The target is a HalOD1 output domain-containing protein from Haloarculaceae, possibly just one domain of it.

Target sequence: MADEGTVTHAVVSAVARAEGVDPTDVEPPLSESVDTEALERLFRDTRGHVTFEYKEYVVTVSSDGDVALEPLVT

Starting minibinder: SEEEVQIAVLKMVQFLLEDREAAIEVFRKLFERAGMSKEDRERILKILEDAADIAKGSGAENITFSFDPEIAELLLEIYSLFKEVIGGAEEENQ

This is the structural model for those sequences.
Amino acid sequence: MADEGTVTHAVVSAVARAEGVDPTDVEPPLSESVDTEALERLFRDTRGHVTFEYKEYVVTVSSDGDVALEPLVT
Amino acid sequence: SEEEVQIAVLKMVQFLLEDREAAIEVFRKLFERAGMSKEDRERILKILEDAADIAKGSGAENITFSFDPEIAELLLEIYSLFKEVIGGAEEENQ
Repeated sequence: MADEGTVTHAVVSAVARAEGVDPTDVEPPLSESVDTEALERLFRDTRGHVTFEYKEYVVTVSSDGDVALEPLVT
Repeated sequence: SEEEVQIAVLKMVQFLLEDREAAIEVFRKLFERAGMSKEDRERILKILEDAADIAKGSGAENITFSFDPEIAELLLEIYSLFKEVIGGAEEENQ
């Protein structure tokens, strides 16, 4: 079951913190918004960061596990 | 700059999403023209394919990529060749 990568866990944890919930309660799963396996593979090949939309956020995740959340504004 | 890398990656990723096999064949030729080592060719191709997989669920215009300088330099070099092949003109330095 432990298919969670380091950066995947970091994103979910950051969102959980922002929403005041347990990481297991964050919905929808991150994998519905971004290919988490591809994200983990990318960061094995290079350092960097990726910015994408998830829930009400613009998420920037770095290869070192840092996560920045910005409101997804309209 | 990071903006140039973002444009480079997104344009190449869009091509992969439109026709993956054709895109890979074009990239292999560009890697050869650039004189890239076999290891760099495989690494850059994996990066582009992984970036395309990431963008597939969200659309290419909704994803931004940033890479360390060594990889960014390779991506920019390949993109400059890519523009010549896809753009059809041999002149434009910009």

All structures and binding effects here come from a computer model's assessment of the interface, not from measurement.

The first step, D50E+N62S+F67G, is predicted to impair binding. The binder's E50 keeps the salt bridge to the target's R41 while easing away from its like-charged D45, and S62 settles against the target's E53. But F67, on the binder's strand, had rested on the target's L42 and T46, and glycine has no side chain to fill that space. This seems the likeliest cost, though the three mutations can't be separated. The starting design remains the parent sequence.

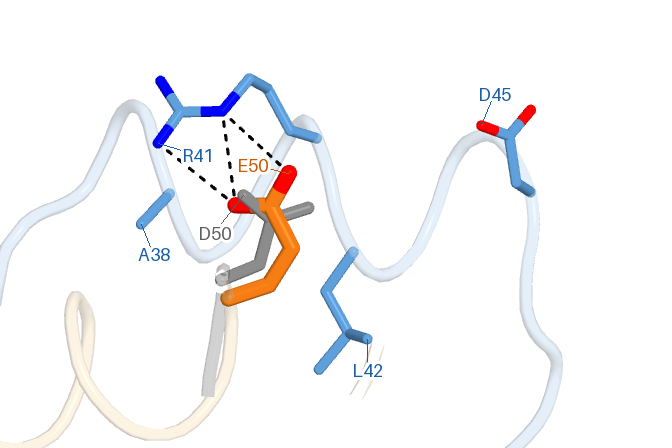
D50E beside the target's A38, R41, L42 and D45, with the old side chain in gray, the new one in orange and target residues in blue. Each close-up shows one of several predicted models, with close polar atoms joined by dashes; the description keeps to bonds found in a majority of the models.

Next comes D68E, which is predicted to boost binding. This loop residue already pairs its backbone with the target's R47. Glutamate preserves that and adds hydrogen bonds to the target's T46 and R47 backbone, probably because its extra carbon extends its reach. E68 joins the parent sequence.

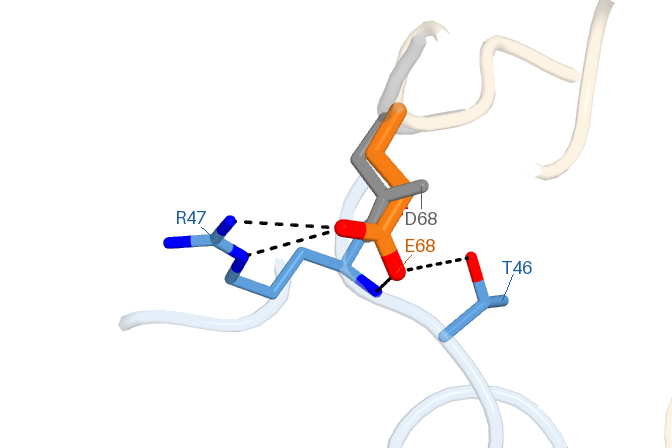
D68E with the target's T46 and R47.

T64S is predicted to be harmless. This strand position bonds to the target's T51 backbone to backbone, which serine does just as threonine did. With nothing gained, T64 stays.

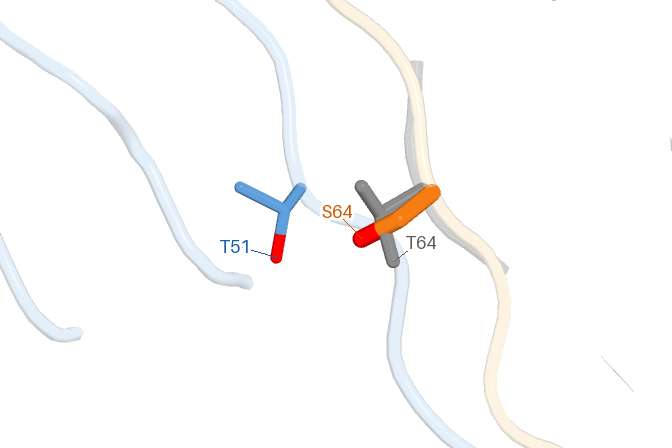
T64S with the target's T51.

With E68K, binding is predicted to diminish sharply. Lysine still lies against the target's R47, but the hydrogen bonds to it and to T46 disappear. A positive charge beside an arginine is a plausible cause, so the parent sequence keeps E68.

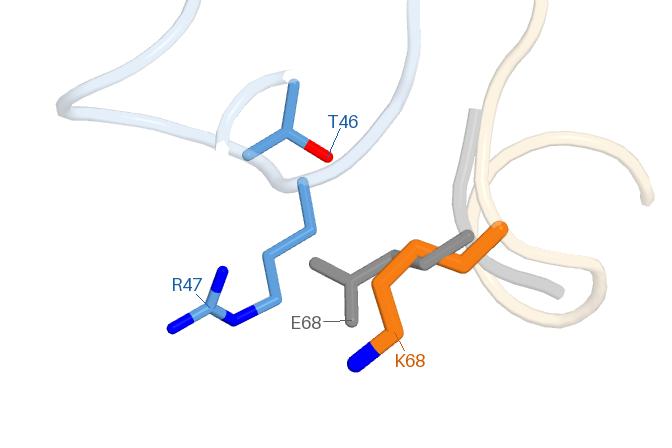
E68K with the target's T46 and R47.

I54W+N62R+E68Q is predicted to be very harmful. I54, on the binder's third helix, nestles among the target's A38, L39 and L42. Tryptophan keeps L39 but otherwise shifts to V34, D35, V50 and F52, and its bulk may explain why the binder's I47 and I63 lose contacts. R62 also gives up a hydrogen bond to the target's E53, and Q68 one to its T46. None is kept.

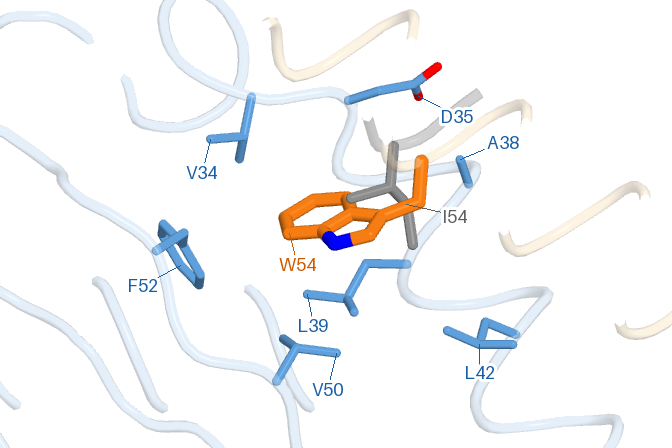
I54W among the target's V34, D35, A38, L39, L42, V50 and F52.

D53E leaves predicted binding about the same. The binder's helix loses a salt bridge to the target's R41, and the glutamate lies near the target's acidic D35. That sounds unfavorable, so the bridge may be worth little. D53 stays.

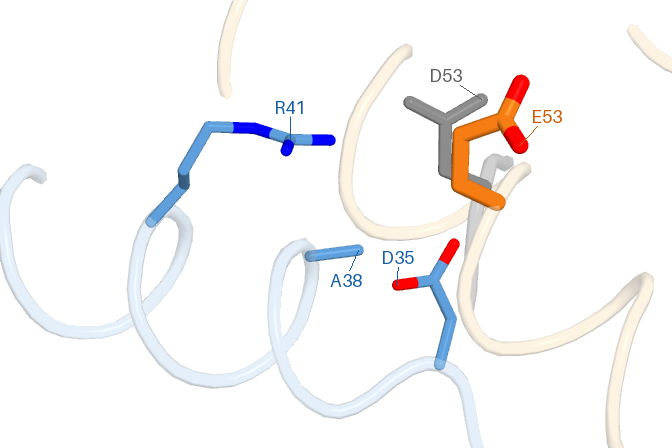
D53E with the target's D35, A38 and R41.

The step D50L+F65R+F67H is predicted to impair binding severely, and the model cannot place the binder with confidence. The old contacts offer a clue: the binder's F65 and F67 both covered the target's L42, with F65 also reaching V50. Charged or polar replacements probably suit that greasy surface poorly. Position 50 loses its salt bridge partner's attraction too, as leucine is uncharged. The parent sequence stands.

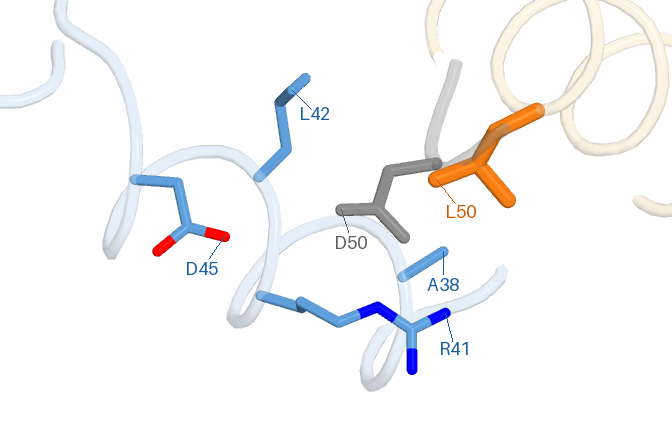
D50L with the target's A38, R41, L42 and D45.

I63V+F67P+E68D is predicted to be harmful. In the binder, V63 only grazes the target's F52, P67 abandons its L42, and D68 undoes the hydrogen bonds that glutamate had added. The earlier D68E result suggests that this reversal accounts for part of the loss. All three are dropped.

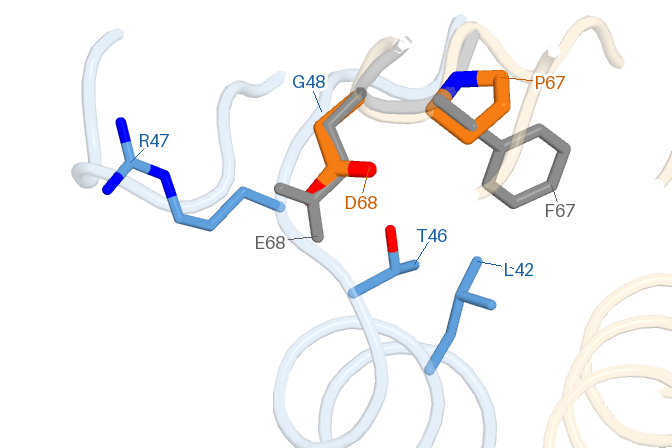
E68D and F67P with the target's L42, T46, R47 and G48.

For A22K+I63V+I71T, binding is predicted to improve. On the binder's fourth helix, I71 hardly reached the target's T46, whereas threonine sits against it and forms a hydrogen bond, a natural match between polar side chains. That is the most visible gain, though it isn't isolated. The binder's K22 makes no lasting contact, V63 lets go of the target's F52, and E68 loses a bond to the target's R47 backbone. All three mutations enter the parent sequence.

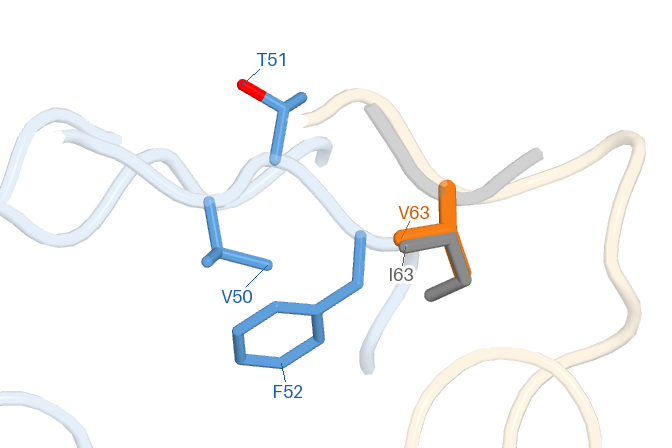
I63V with the target's V50, T51 and F52.

T64N is predicted to make no real difference. Asparagine keeps the backbone bond to the target's T51, again suggesting that the main chain does the work here. T64 is retained.

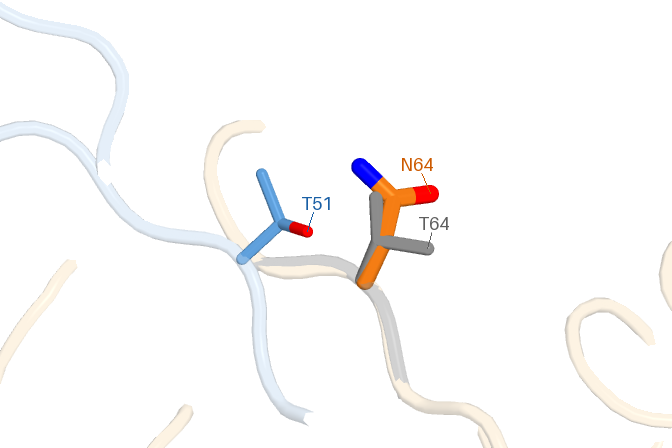
T64N with the target's T51.

K46L+S66P+F67T is predicted to diminish binding greatly. The binder's S66 had paired with the backbone of the target's H49, and proline, which lacks an amide hydrogen, breaks that pairing. T67 bonds to the target's R47 backbone but leaves L42, while L46 loses touch with the target's D45. Both strand and helix seem to be disturbed, and the step is discarded.

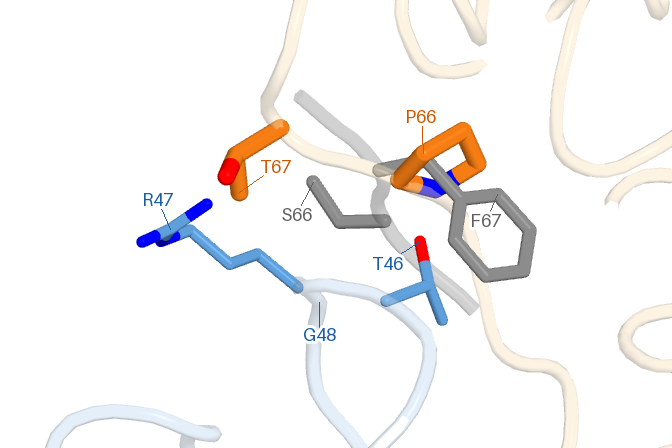
F67T and S66P with the target's T46, R47 and G48, with the old binder laid onto the new pose.

R43N+I47V+F67I is predicted to be strongly harmful. Each mutation shrinks a binder side chain. N43 loses arginine's hydrogen bond to the target's D45 backbone, V47 no longer reaches D45, and I67 touches the target's T46 but not L42. Being hydrophobic may not be enough at these last two positions without the size to match. The parent sequence is unchanged.

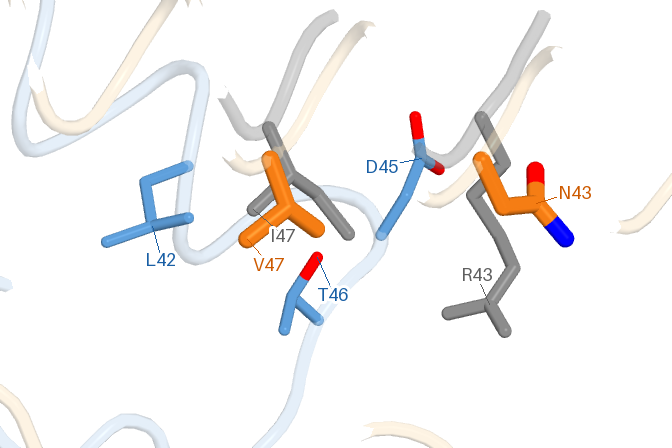
I47V and R43N with the target's L42, D45 and T46.

The combination D50A+G57K+N62K is predicted to be helpful. The binder's G57 only brushed the target's S33, but lysine stretches along its E32, V34 and D35 and bonds to its S31 backbone, bringing positive charge to an acidic patch. A50 still touches the target's R41 and L42, shedding the salt bridge but also the likely repulsion from D45. K62 stays against the target's E53. The credit can't be divided, and all three are carried forward.

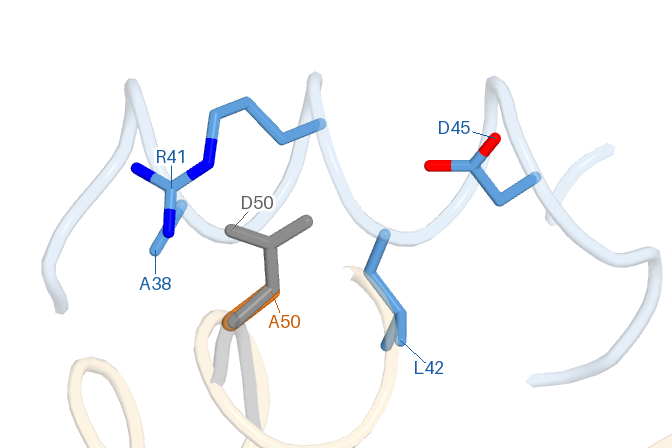
D50A with the target's A38, R41, L42 and D45.

Under I47R+D53E+S58D, binding is predicted to diminish steeply, with no reliable placement of the binder. Its I47 had been tucked against the target's L42, D45 and T46, a snug site that may not accommodate arginine. S58D puts an acid where serine bonded to the target's S33 backbone, near acidic residues. D53E was tolerated alone earlier, so suspicion falls on the other two. Nothing is retained.

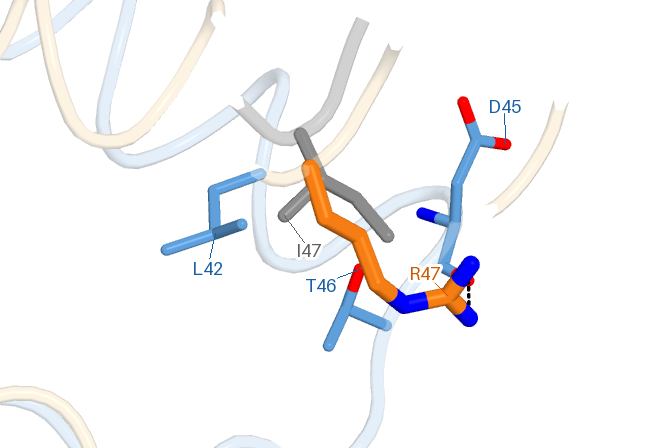
I47R with the target's L42, D45 and T46.

K57R+S58A+V63R is predicted to impair binding markedly. The binder's R57 keeps the bond to the target's S31 backbone but lifts off E32, V34 and D35. A58, lacking a hydroxyl, loses the bond to the target's S33 backbone. R63 picks up a bond there and touches the target's F52, apparently without making up the loss. The parent sequence holds.

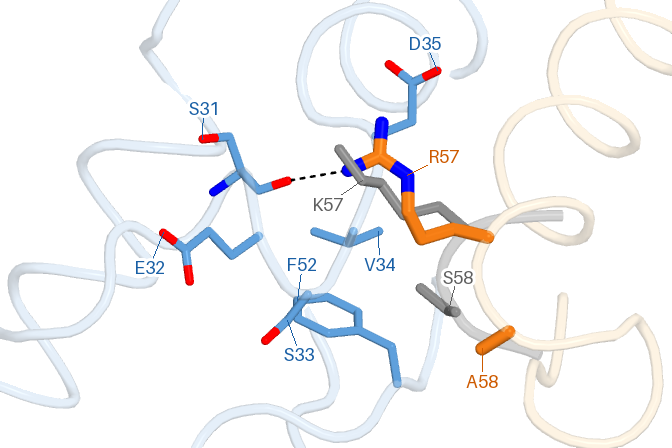
K57R and S58A with the target's S31, E32, S33, V34, D35 and F52.

K46E+K57S+S66V is predicted to be harmless. The binder's E46 brings a like charge near the target's D45, but S57 still touches the target's V34 and D35 and bonds to the D35 backbone. V66 preserves the pairing with the target's H49. Each change may be tolerated, or their effects may cancel. The parent sequence is kept.

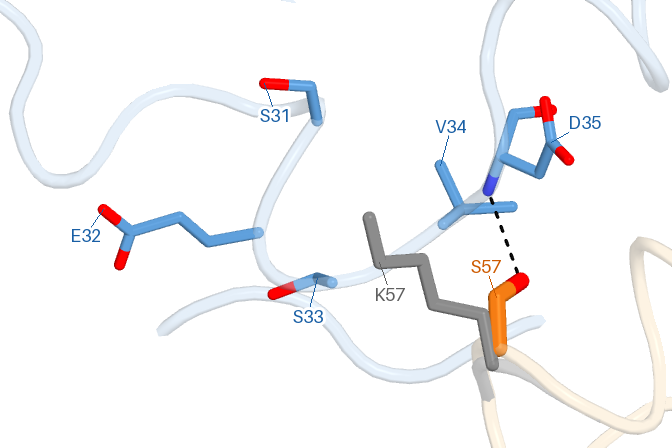
K57S with the target's S31, E32, S33, V34 and D35.

The best design carries A22K+D50A+G57K+N62K+I63V+D68E+I71T. It is predicted to bind far better than the starting design, with a confidently modelled interface.

Final sequence: SEEEVQIAVLKMVQFLLEDREKAIEVFRKLFERAGMSKEDRERILKILEAAADIAKKSGAEKVTFSFEPETAELLLEIYSLFKEVIGGAEEENQ

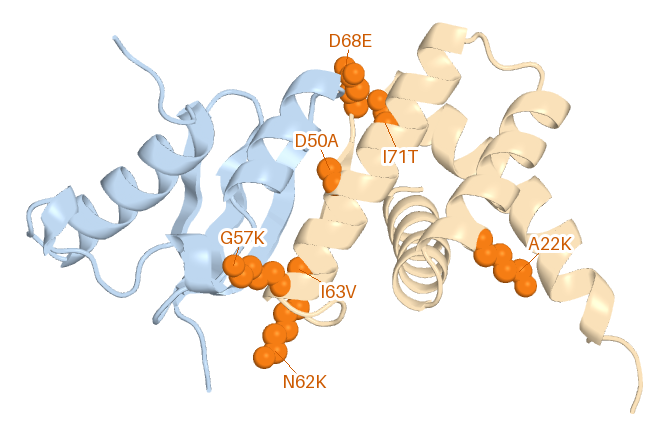
The final complex, with the target in pale blue, the binder in pale orange and side chains that differ from the start as orange spheres.

The predictions favor a binder that covers the target's L42 and its neighbors with well-fitted hydrophobic side chains: isoleucines at 47 and 54, and phenylalanines at 65 and 67. Every step that altered one of these fared worse, though always alongside other mutations. They also favor a strand that pairs with the target's H49 and T51. Binder positions 64 and 66 accept some variety, but proline is best avoided there.

Around this core, the model prefers glutamate at binder position 68, beside the target's R47, and clearly disfavors lysine there. More tentatively, it favors threonine at 71 for the target's T46, arginine at 43 for its D45 backbone, serine at 58 for its S33 backbone, and lysine or serine at 57 to lie along its V34 and D35. Salt bridges to the target's R41 look individually dispensable. The changes to avoid are those that hollow out, overfill or charge the hydrophobic core, or break the backbone pairing beside it.